# Nanobody mutations against a viral metagenome methyltransferase

The target is a methyltransferase from a viral metagenome: MPVHRYIWWLPRPRKCKYPGGFPLHFEKKLLSLLRIAPGEVCQPFAGMCEYGLRIDVRREVKPDIIADAHHLPVKDNIFQLTLLDPPYSDDYSKELFGTGKVHPSQYNKEAVRITKPGGFVVLYHYYLPERIKDTKWYAIIALITRQYHRARIVSIFRKLKLIISLEQFLPGKKE

The starting nanobody, numbered sequentially like the target: EVQLVESGGGLVQAGGSLRLSCVASGITISNSRLAWYRQPPGNERDWVATIIYGSTYYADSVKGRFTVSRDNAKNTLYLQMNSLEPEDTATYYCWDPRNDIWGQGTLVTVSS

Computed backbone of the complex, before any changes:
């Protein structure tokens, strides 16, 4: 399967208020690459992101919704892009998020659930993950902020389309 | 200084409708990210709905029964609540996450 491969060189912002913030212009460049409007984006580990619906357990990062990425309070199939920037370890999660543990299978499942068929799930992390269930690989970005610093791997998955969507089989309300 | 003032709460029969208002000062509603939360008696605050510029988002629990809108001229955010159920009984709060400002809340009681 052809997978798009990119190398991006993006500097850190001069004012980095929180650990794990994105490099300068990362969100704009990602949305431009995928042709996604800002209103079609969800960020379940939002941090200081400017775009989309921002969800985080930490009130101090001023999310739109205070909630846990392992159980998102939003409906299935509503975003064109779900962007995940989870904490890197359980100890780091306790320090930054106040939650005990992060479970990639759980937050990945939620990210796929809320993403529209044919939409994107994007993972911002240090390593190349396994393919997320019910998705296919679309792209990999090696993201470099400066020499001698660890790169980030931006893994872009596309949620599988169904010729007959589950919505066509489910009677009741659309939202 | 940012202030949010909710109103429109009251007692309503199950199946009824109610419209809540959140009047803002110190911010411009059209340029704001605002949310409705509710706190059922004896429980934590639960997210209800969010409006971000031209986009709206709703909790599963309100499943097409609630609608957020705003009136830019009155600098007011609305929550239209239809088909109310006893489980909707709560104090409803307006929240500005950017400034971390909550209103004082307005009580909604839905009787069976």
């Amino acid at each position: 399967m052809p997978v798009h491969r990119y190398i991006w060189w993006l500097p850190r912002p001069r004012k980095c208020k929180y650990p794990g913030g994105f490099p300068l212009h990362f969100e704009k460049k990602l949305l431009s690459l995928l042709r996604i409007a800002p209103g079609e984006v969800c960020q379940p580990f939002a941090g200081m992101c400017e775009y989309g619906l921002r969800i985080d357990v930490r009130r101090e990062v001023k999310p739109d919704i205070i909630a846990d990425a392992h159980h998102l309070p939003v409906k299935d199939n509503i975003f064109q892009l779900t962007l995940l920037d989870p904490p890197y370890s359980d100890d780091y999660s306790k320090e930054l998020f106040g939650t005990g543990k992060v479970h990639p299978s759980q937050y990945n499942k939620e990210a796929v659930r809320i993403t529209k068929p044919g939409g994107f799930v994007v993972l911002y992390h240090y390593y190349l993950p396994e393919r997320i269930k019910d998705t296919k690989w679309y792209a990999i970005i090696a993201l470099i902020t400066r020499q001698y610093h660890r790169a980030r791997i931006v893994s872009i998955f596309r949620k599988l389309k169904l010729i007959i969507s589950l919505e066509q089989f489910l009677p009741g309300k659309k939202e | 200084e940012v202030q949010l003032v909710e109103s429109g709460g009251g007692l309503v029969q199950a199946g009824g409708s109610l419209r809540l208002s959140c009047v803002a000062s110190g911010i411009t509603i059209s340029n704001s990210r605002l949310a409705w939360y509710r706190q059922p008696p004896g429980n934590e605050r639960d997210w209800v709905a969010t409006i971000i510029y031209g986009s709206t988002y709703y909790a599963d629990s309100v499943k097409g029964r609630f609608t957020v809108s705003r009136d830019n001229a009155k600098n007011t955010l609305y929550l239209q609540m239809n088909s109310l159920e006893p489980e909707d009984t709560a104090t409803y709060y307006c929240w500005d996450p950017r400034n971390d400002i909550w209103g004082q809340g307005t009580l909604v009681t839905v009787s069976s």

All structures here are computer models, and every binding outcome is a prediction drawn from them, not a measurement.

## I to L at position 52, P to Q at position 97

The first variant changes the binder's I52 in CDR2 and P97 in CDR3. The starting design has no reliable pose, so neither residue has known partners. Predicted binding stays about the same. The model cannot place the variant either, and the mutations are set aside.

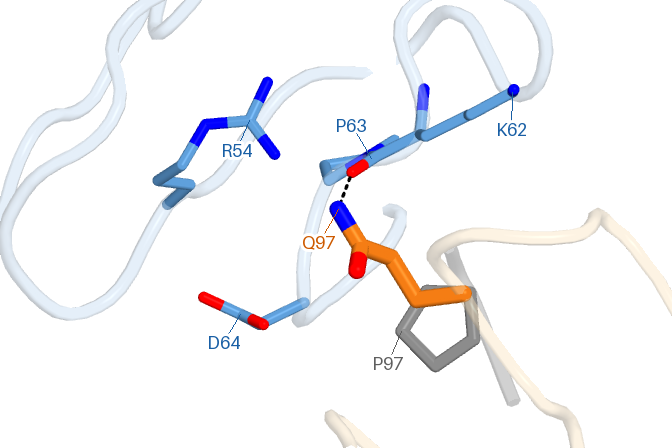
P to Q at position 97 near target R54, K62, P63 and D64, with the old side chain gray, the new one orange and target residues blue. Here and below, any dashes link polar atoms that lie close in one sampled model; the text counts only contacts that most of the models share.

## R to E at position 98, D to Y at position 100

These CDR3 mutations reverse one charge and replace another with an aromatic ring, again at positions with no established contacts. The variant underperforms the starting design in silico. With no dependable pose, contacts cannot explain why.

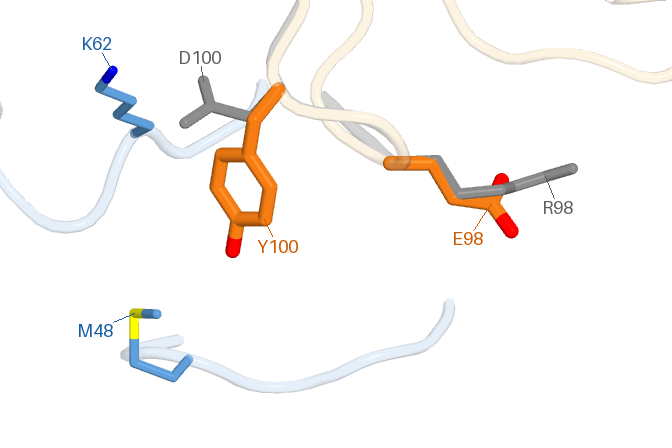
R to E at position 98 and D to Y at position 100 near target M48 and K62, with the old binder laid onto the new pose.

## N to T at position 31, R to Y at position 33, S to M at position 55

Two CDR1 residues and one CDR2 residue, none with known partners, become less polar. By the model, this variant is less likely to bind than the start. Its placement is uncertain, and the three effects cannot be separated.

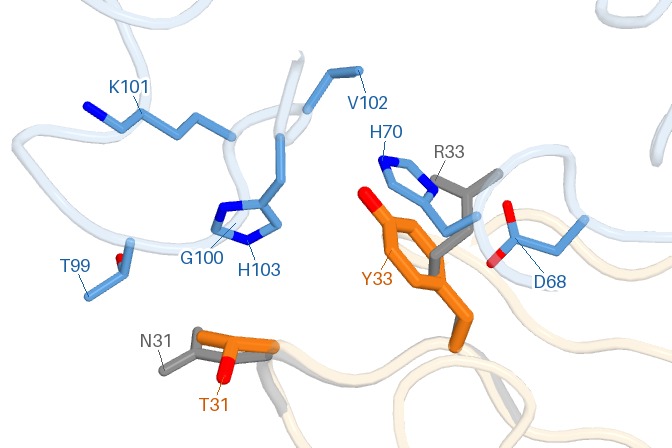
N to T at position 31 and R to Y at position 33 near target D68, H70 and T99 to H103, with the old binder laid onto the new pose.

## R to N at position 33

Here the binder's R33, still without defined contacts, alone gives way to a shorter, neutral residue. The mutation is predicted to weaken binding. Arginine's charge or reach may matter, but no trustworthy pose supports that reading, and the starting design remains the best so far.

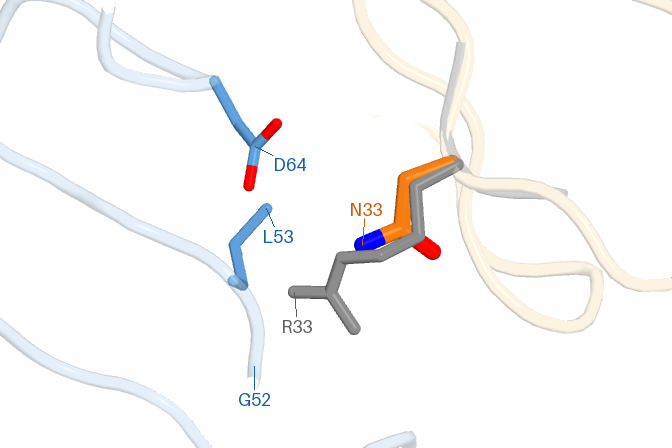
R to N at position 33 near target G52, L53 and D64, with the old binder laid onto the new pose.

## I to A at position 52, S to K at position 55

In the still unplaced CDR2, I52 shrinks and S55 becomes long and positively charged. The variant is far more likely to bind, by the model, and becomes the best design so far.

A credible pose now appears. The binder's K55 forms a salt bridge with target E40 and a hydrogen bond to the backbone of target G39, while its A52 only grazes target L53. Lysine plausibly supplies an anchor and alanine may relieve crowding, though neither is tested alone.

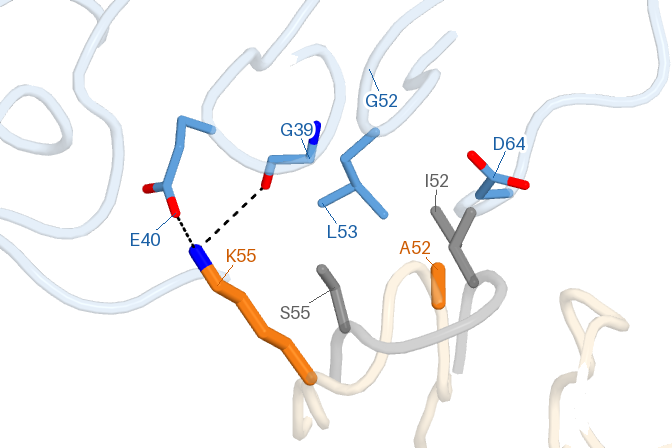
I to A at position 52 and S to K at position 55 near target G39, E40, G52, L53 and D64.

## T to R at position 50, K to R at position 55

Both CDR2 residues make polar contacts: T50 hydrogen-bonds to the backbone of target D64, and K55 engages target G39 and E40. Putting arginine at both is predicted to weaken binding greatly, and the pose becomes unreliable. Position 55 keeps its charge, so charge there is apparently not enough. Arginine may be too bulky for threonine's place, or may fit the lysine site poorly.

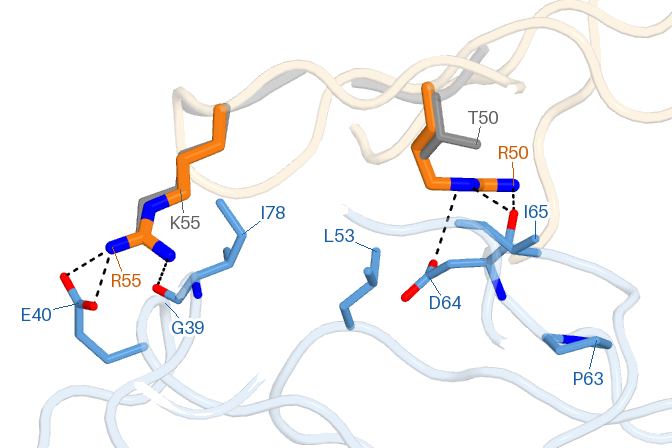
T to R at position 50 and K to R at position 55 near target G39, E40, L53, P63, D64, I65 and I78.

## Y to E at position 57, W to D at position 95

The binder's Y57 in CDR2 rests against target L53 and F79, and W95 in CDR3 lies against target K62 and I66. With acids replacing both rings, the variant badly underperforms in silico and has no convincing pose. A likely reason is that carboxylates are costly to bury against nonpolar side chains and cover less surface than rings.

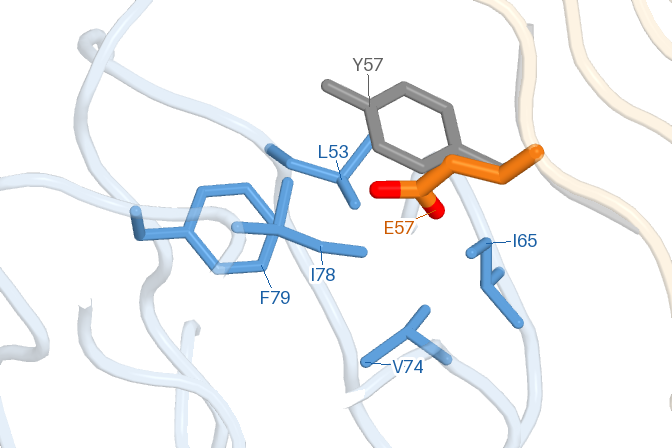
Y to E at position 57 near target L53, I65, V74, I78 and F79, with the variant laid onto the earlier design's pose.

## K to Y at position 55

This single mutation replaces the binder lysine that bonds to target E40 and the G39 backbone. The model finds the variant less likely to bind, so lysine stays.

Tyrosine leans on target G39 but makes neither bond. Other contacts rearrange: binder Y57 picks up a hydrogen bond to the G39 backbone, while binder Y53 loses one to the backbone of target G52. The result suggests that lysine's charged tip contributes something a ring cannot.

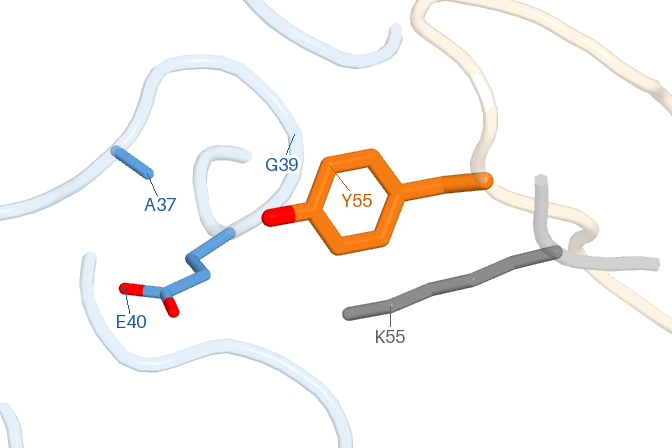
K to Y at position 55 near target A37, G39 and E40.

## R to G at position 33, Y to F at position 57

In the current pose, the binder's R33 forms a salt bridge with target D64 but also sits near the positive target R54. Binder Y57 contacts target L53 and F79. The two mutations are predicted to strengthen binding, and both are carried forward.

G33 hardly reaches target D64, giving up both the attraction and the repulsion. F57 adds target I65 and V74 to its partners. Binder K55 now also lies along target I78 and F79, and binder D60 hydrogen-bonds to target H71. Losing the hydroxyl may let the ring settle into this hydrophobic patch, although glycine could share the credit.

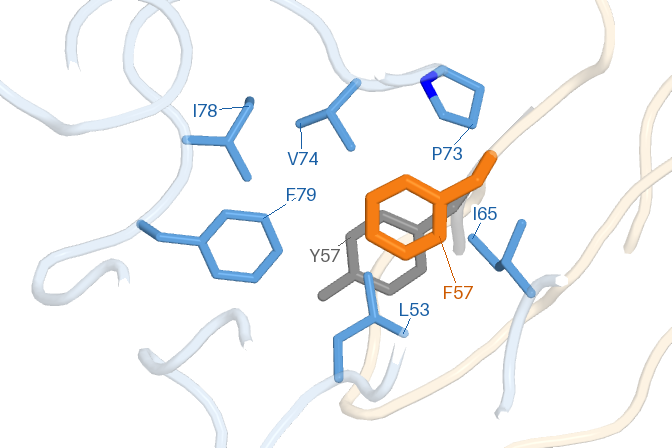
Y to F at position 57 near target L53, I65, P73, V74, I78 and F79.

## G to P at position 33

The binder's G33, in only faint contact with target D64, becomes proline. This variant outperforms the glycine version in silico and is the new best design so far. P33 sits against target D64, while binder P97 loses its packing with target P63. Proline probably fills space that glycine leaves empty, and it may also stiffen CDR1.

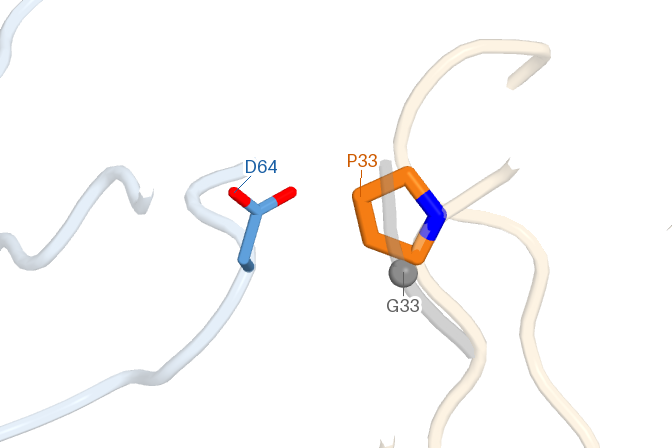
G to P at position 33 beside target D64.

## P to R at position 33, Y to F at position 53

The binder's P33 rests on target D64. In CDR2, Y53 covers target G39 and G52 and hydrogen-bonds to the G52 backbone. Restoring arginine and removing the hydroxyl is predicted to weaken binding, so the proline design stays ahead.

R33 regains its salt bridge with target D64 and bonds to the G52 backbone, while F53 extends its packing to target L53. However, binder Y53 and R98 no longer supply their hydrogen bonds to G52, and binder K55 loses contact with target F79. These losses may outweigh the gains, but the contacts give no clear verdict.

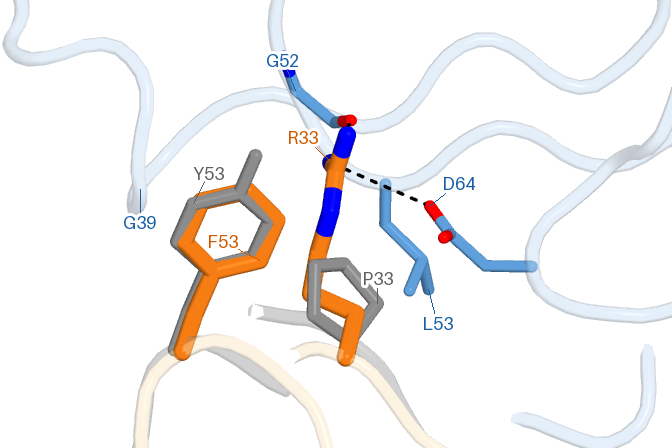
P to R at position 33 and Y to F at position 53 near target G39, G52, L53 and D64.

## P to R at position 33, Y to F at position 53, P to Y at position 97

The same two mutations are made on the proline design, now with a third at binder P97, which only brushes target K62, P63 and D64. By the model, the combination is more likely to bind, and all three mutations are kept.

R33 and F53 engage much the same partners as in the previous variant. Y97 packs against target P63 and D64 and hydrogen-bonds to target R54. Because the pair without it falls short, tyrosine makes the difference in this background. Its ring probably covers surface that proline hardly reaches, while its hydroxyl finds a polar partner.

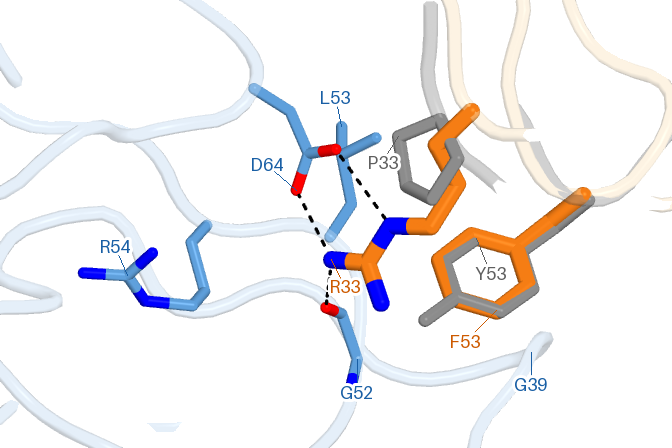
P to R at position 33 and Y to F at position 53 near target G39, G52, L53, R54 and D64.

## F to E at position 53, F to I at position 57, Y to I at position 97

Three binder rings are replaced. F53 covers target G39, G52 and L53; F57 contacts target L53, I65, V74 and F79; and Y97 engages target R54, P63 and D64. Predicted binding is much weaker than for the best design so far.

E53 makes only glancing contacts, and I57 no longer reaches target I65 or F79. I97 lies against target K62 and D64 but cannot bond to R54. Reduced coverage is the likely cause, and new framework contacts evidently do not offset it.

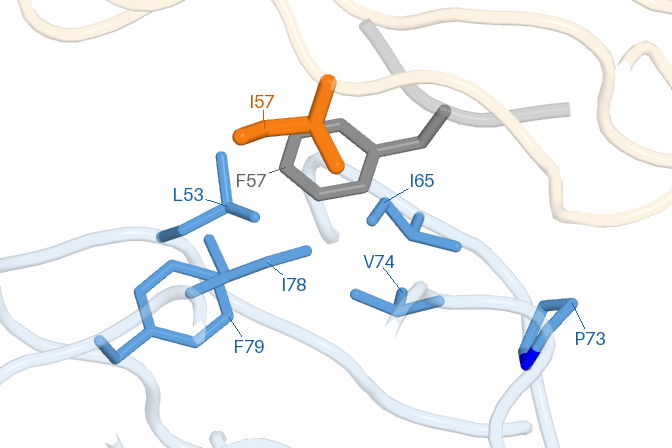
F to I at position 57 near target L53, I65, P73, V74, I78 and F79.

## Y to G at position 58, Y to N at position 97

The binder's Y58 in CDR2 just skims target P73, whereas Y97 bonds to target R54 and packs against P63 and D64. The variant underperforms in silico.

N97 hydrogen-bonds to the backbone of target K62 and P63 but loses the link to R54. The pose shifts, and binder T50 loses its contacts with target D64 and I65. Asparagine may be too short to do tyrosine's job, or glycine may loosen CDR2.

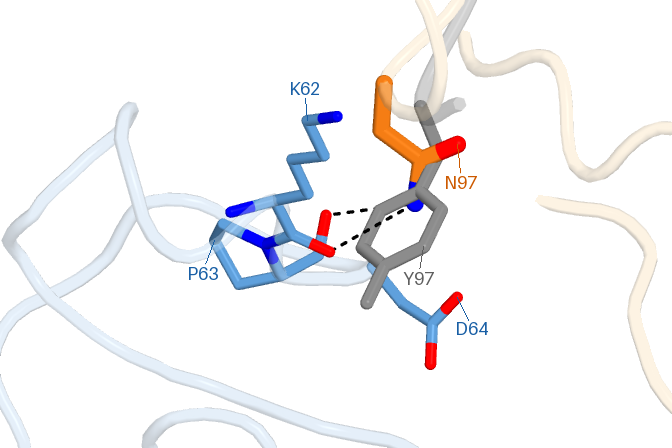
Y to N at position 97 near target K62, P63 and D64, with the old binder laid onto the new pose.

## F to Q at position 53, D to E at position 100

The binder's F53 lies over target G39, G52 and L53, and D100 in CDR3 forms a salt bridge with target K62. With both changed, the variant is far less likely to bind, by the model, and cannot be placed reliably. Glutamate preserves the charge, which makes the lost ring the stronger suspect, though the longer acid might also fit poorly.

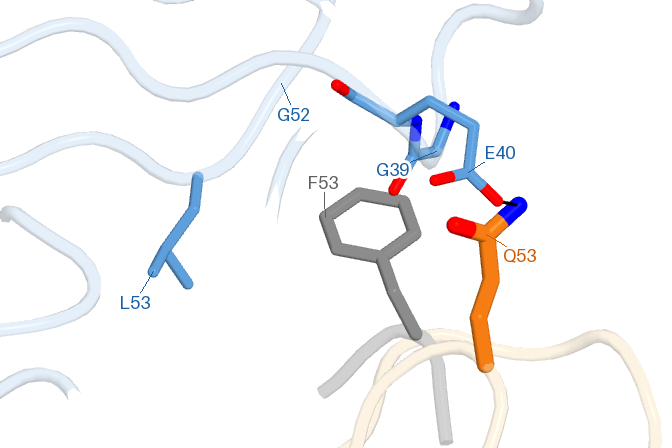
F to Q at position 53 near target G39, E40, G52 and L53.

## R to P at position 33, F to I at position 53

The binder's R33 bonds to target D64 and the G52 backbone, while F53 spans target G39, G52 and L53. These mutations are predicted to weaken binding sharply.

The binder adopts a different pose, with P33 on target L53 and I53 on target D64. Proline served well earlier alongside binder Y53 and P97, so its value may depend on its neighbors. Branched isoleucine may also be a poor substitute for a flat ring over the target's glycines.

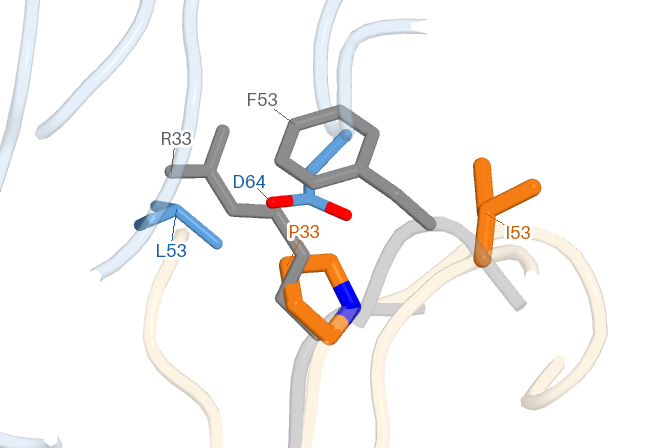
R to P at position 33 and F to I at position 53 near target L53 and D64, with the old binder laid onto the new pose.

## R to S at position 33, F to L at position 57, Y to L at position 97

The binder's R33 engages target G52 and D64, F57 occupies the patch around target I65 and F79, and Y97 reaches target R54. In silico, the variant falls far behind the best design so far, and no firm pose remains. Serine cannot form the salt bridge, and leucine offers neither a ring nor a hydroxyl, so several losses probably add up.

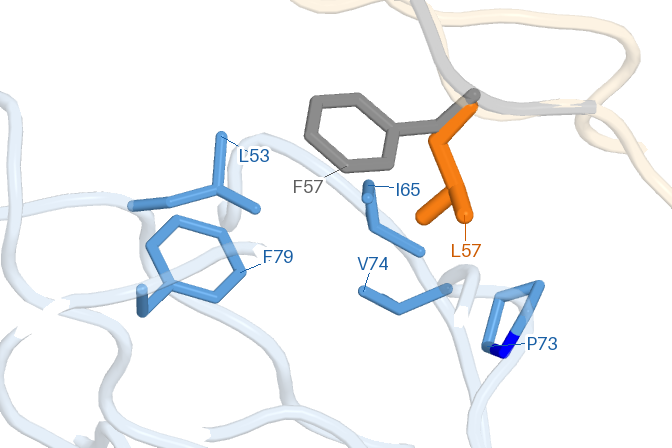
F to L at position 57 near target L53, I65, P73, V74 and F79, with the variant laid onto the earlier design's pose.

## What the predictions favor

The best design overall carries A52, F53, K55, F57 and Y97, with R33 restored. It has a confidently modeled interface and is predicted to be far more likely to bind than the start.

Its sequence: EVQLVESGGGLVQAGGSLRLSCVASGITISNSRLAWYRQPPGNERDWVATIAFGKTFYADSVKGRFTVSRDNAKNTLYLQMNSLEPEDTATYYCWDYRNDIWGQGTLVTVSS

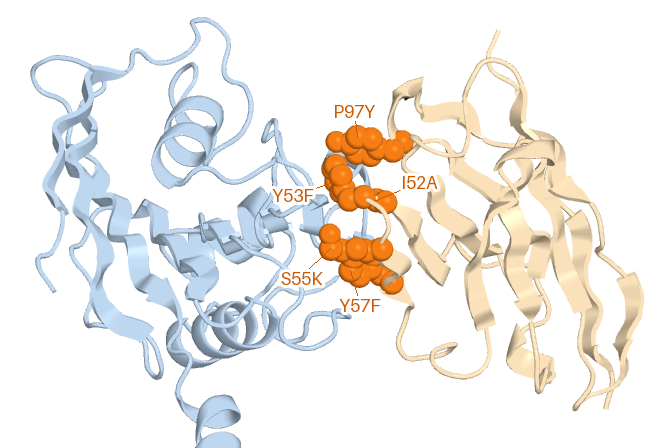
The final complex, with the target pale blue, the binder pale orange and side chains that differ from the start as orange spheres.

The predictions favor aromatic rings at three binder positions. Position 53 suits a flat ring over target G39, G52 and L53. Position 57 suits phenylalanine against target L53, I65, V74 and F79. Position 97 suits tyrosine, which covers target P63 and D64 and bonds to R54.

Polar contacts complete the fit. Lysine is favored at binder position 55, pairing with target E40 and the G39 backbone, and it arrived together with a small residue at position 52. Position 33 faces target D64 and depends on context: proline beats glycine, while arginine works alongside F53 and Y97. Binder T50 bonds to the backbone of target D64, and binder W95 and D100 meet target K62. In the framework, Y37 and W47 cover target I66 and D60 bonds to target H71, though these residues are never varied.

The model disfavors tyrosine at position 55, arginines at 50 and 55 together, and variants that trade the interface rings for acidic, amide or aliphatic side chains. Most of those changes come in combination, so the overall pattern is firmer than the verdict on any one residue.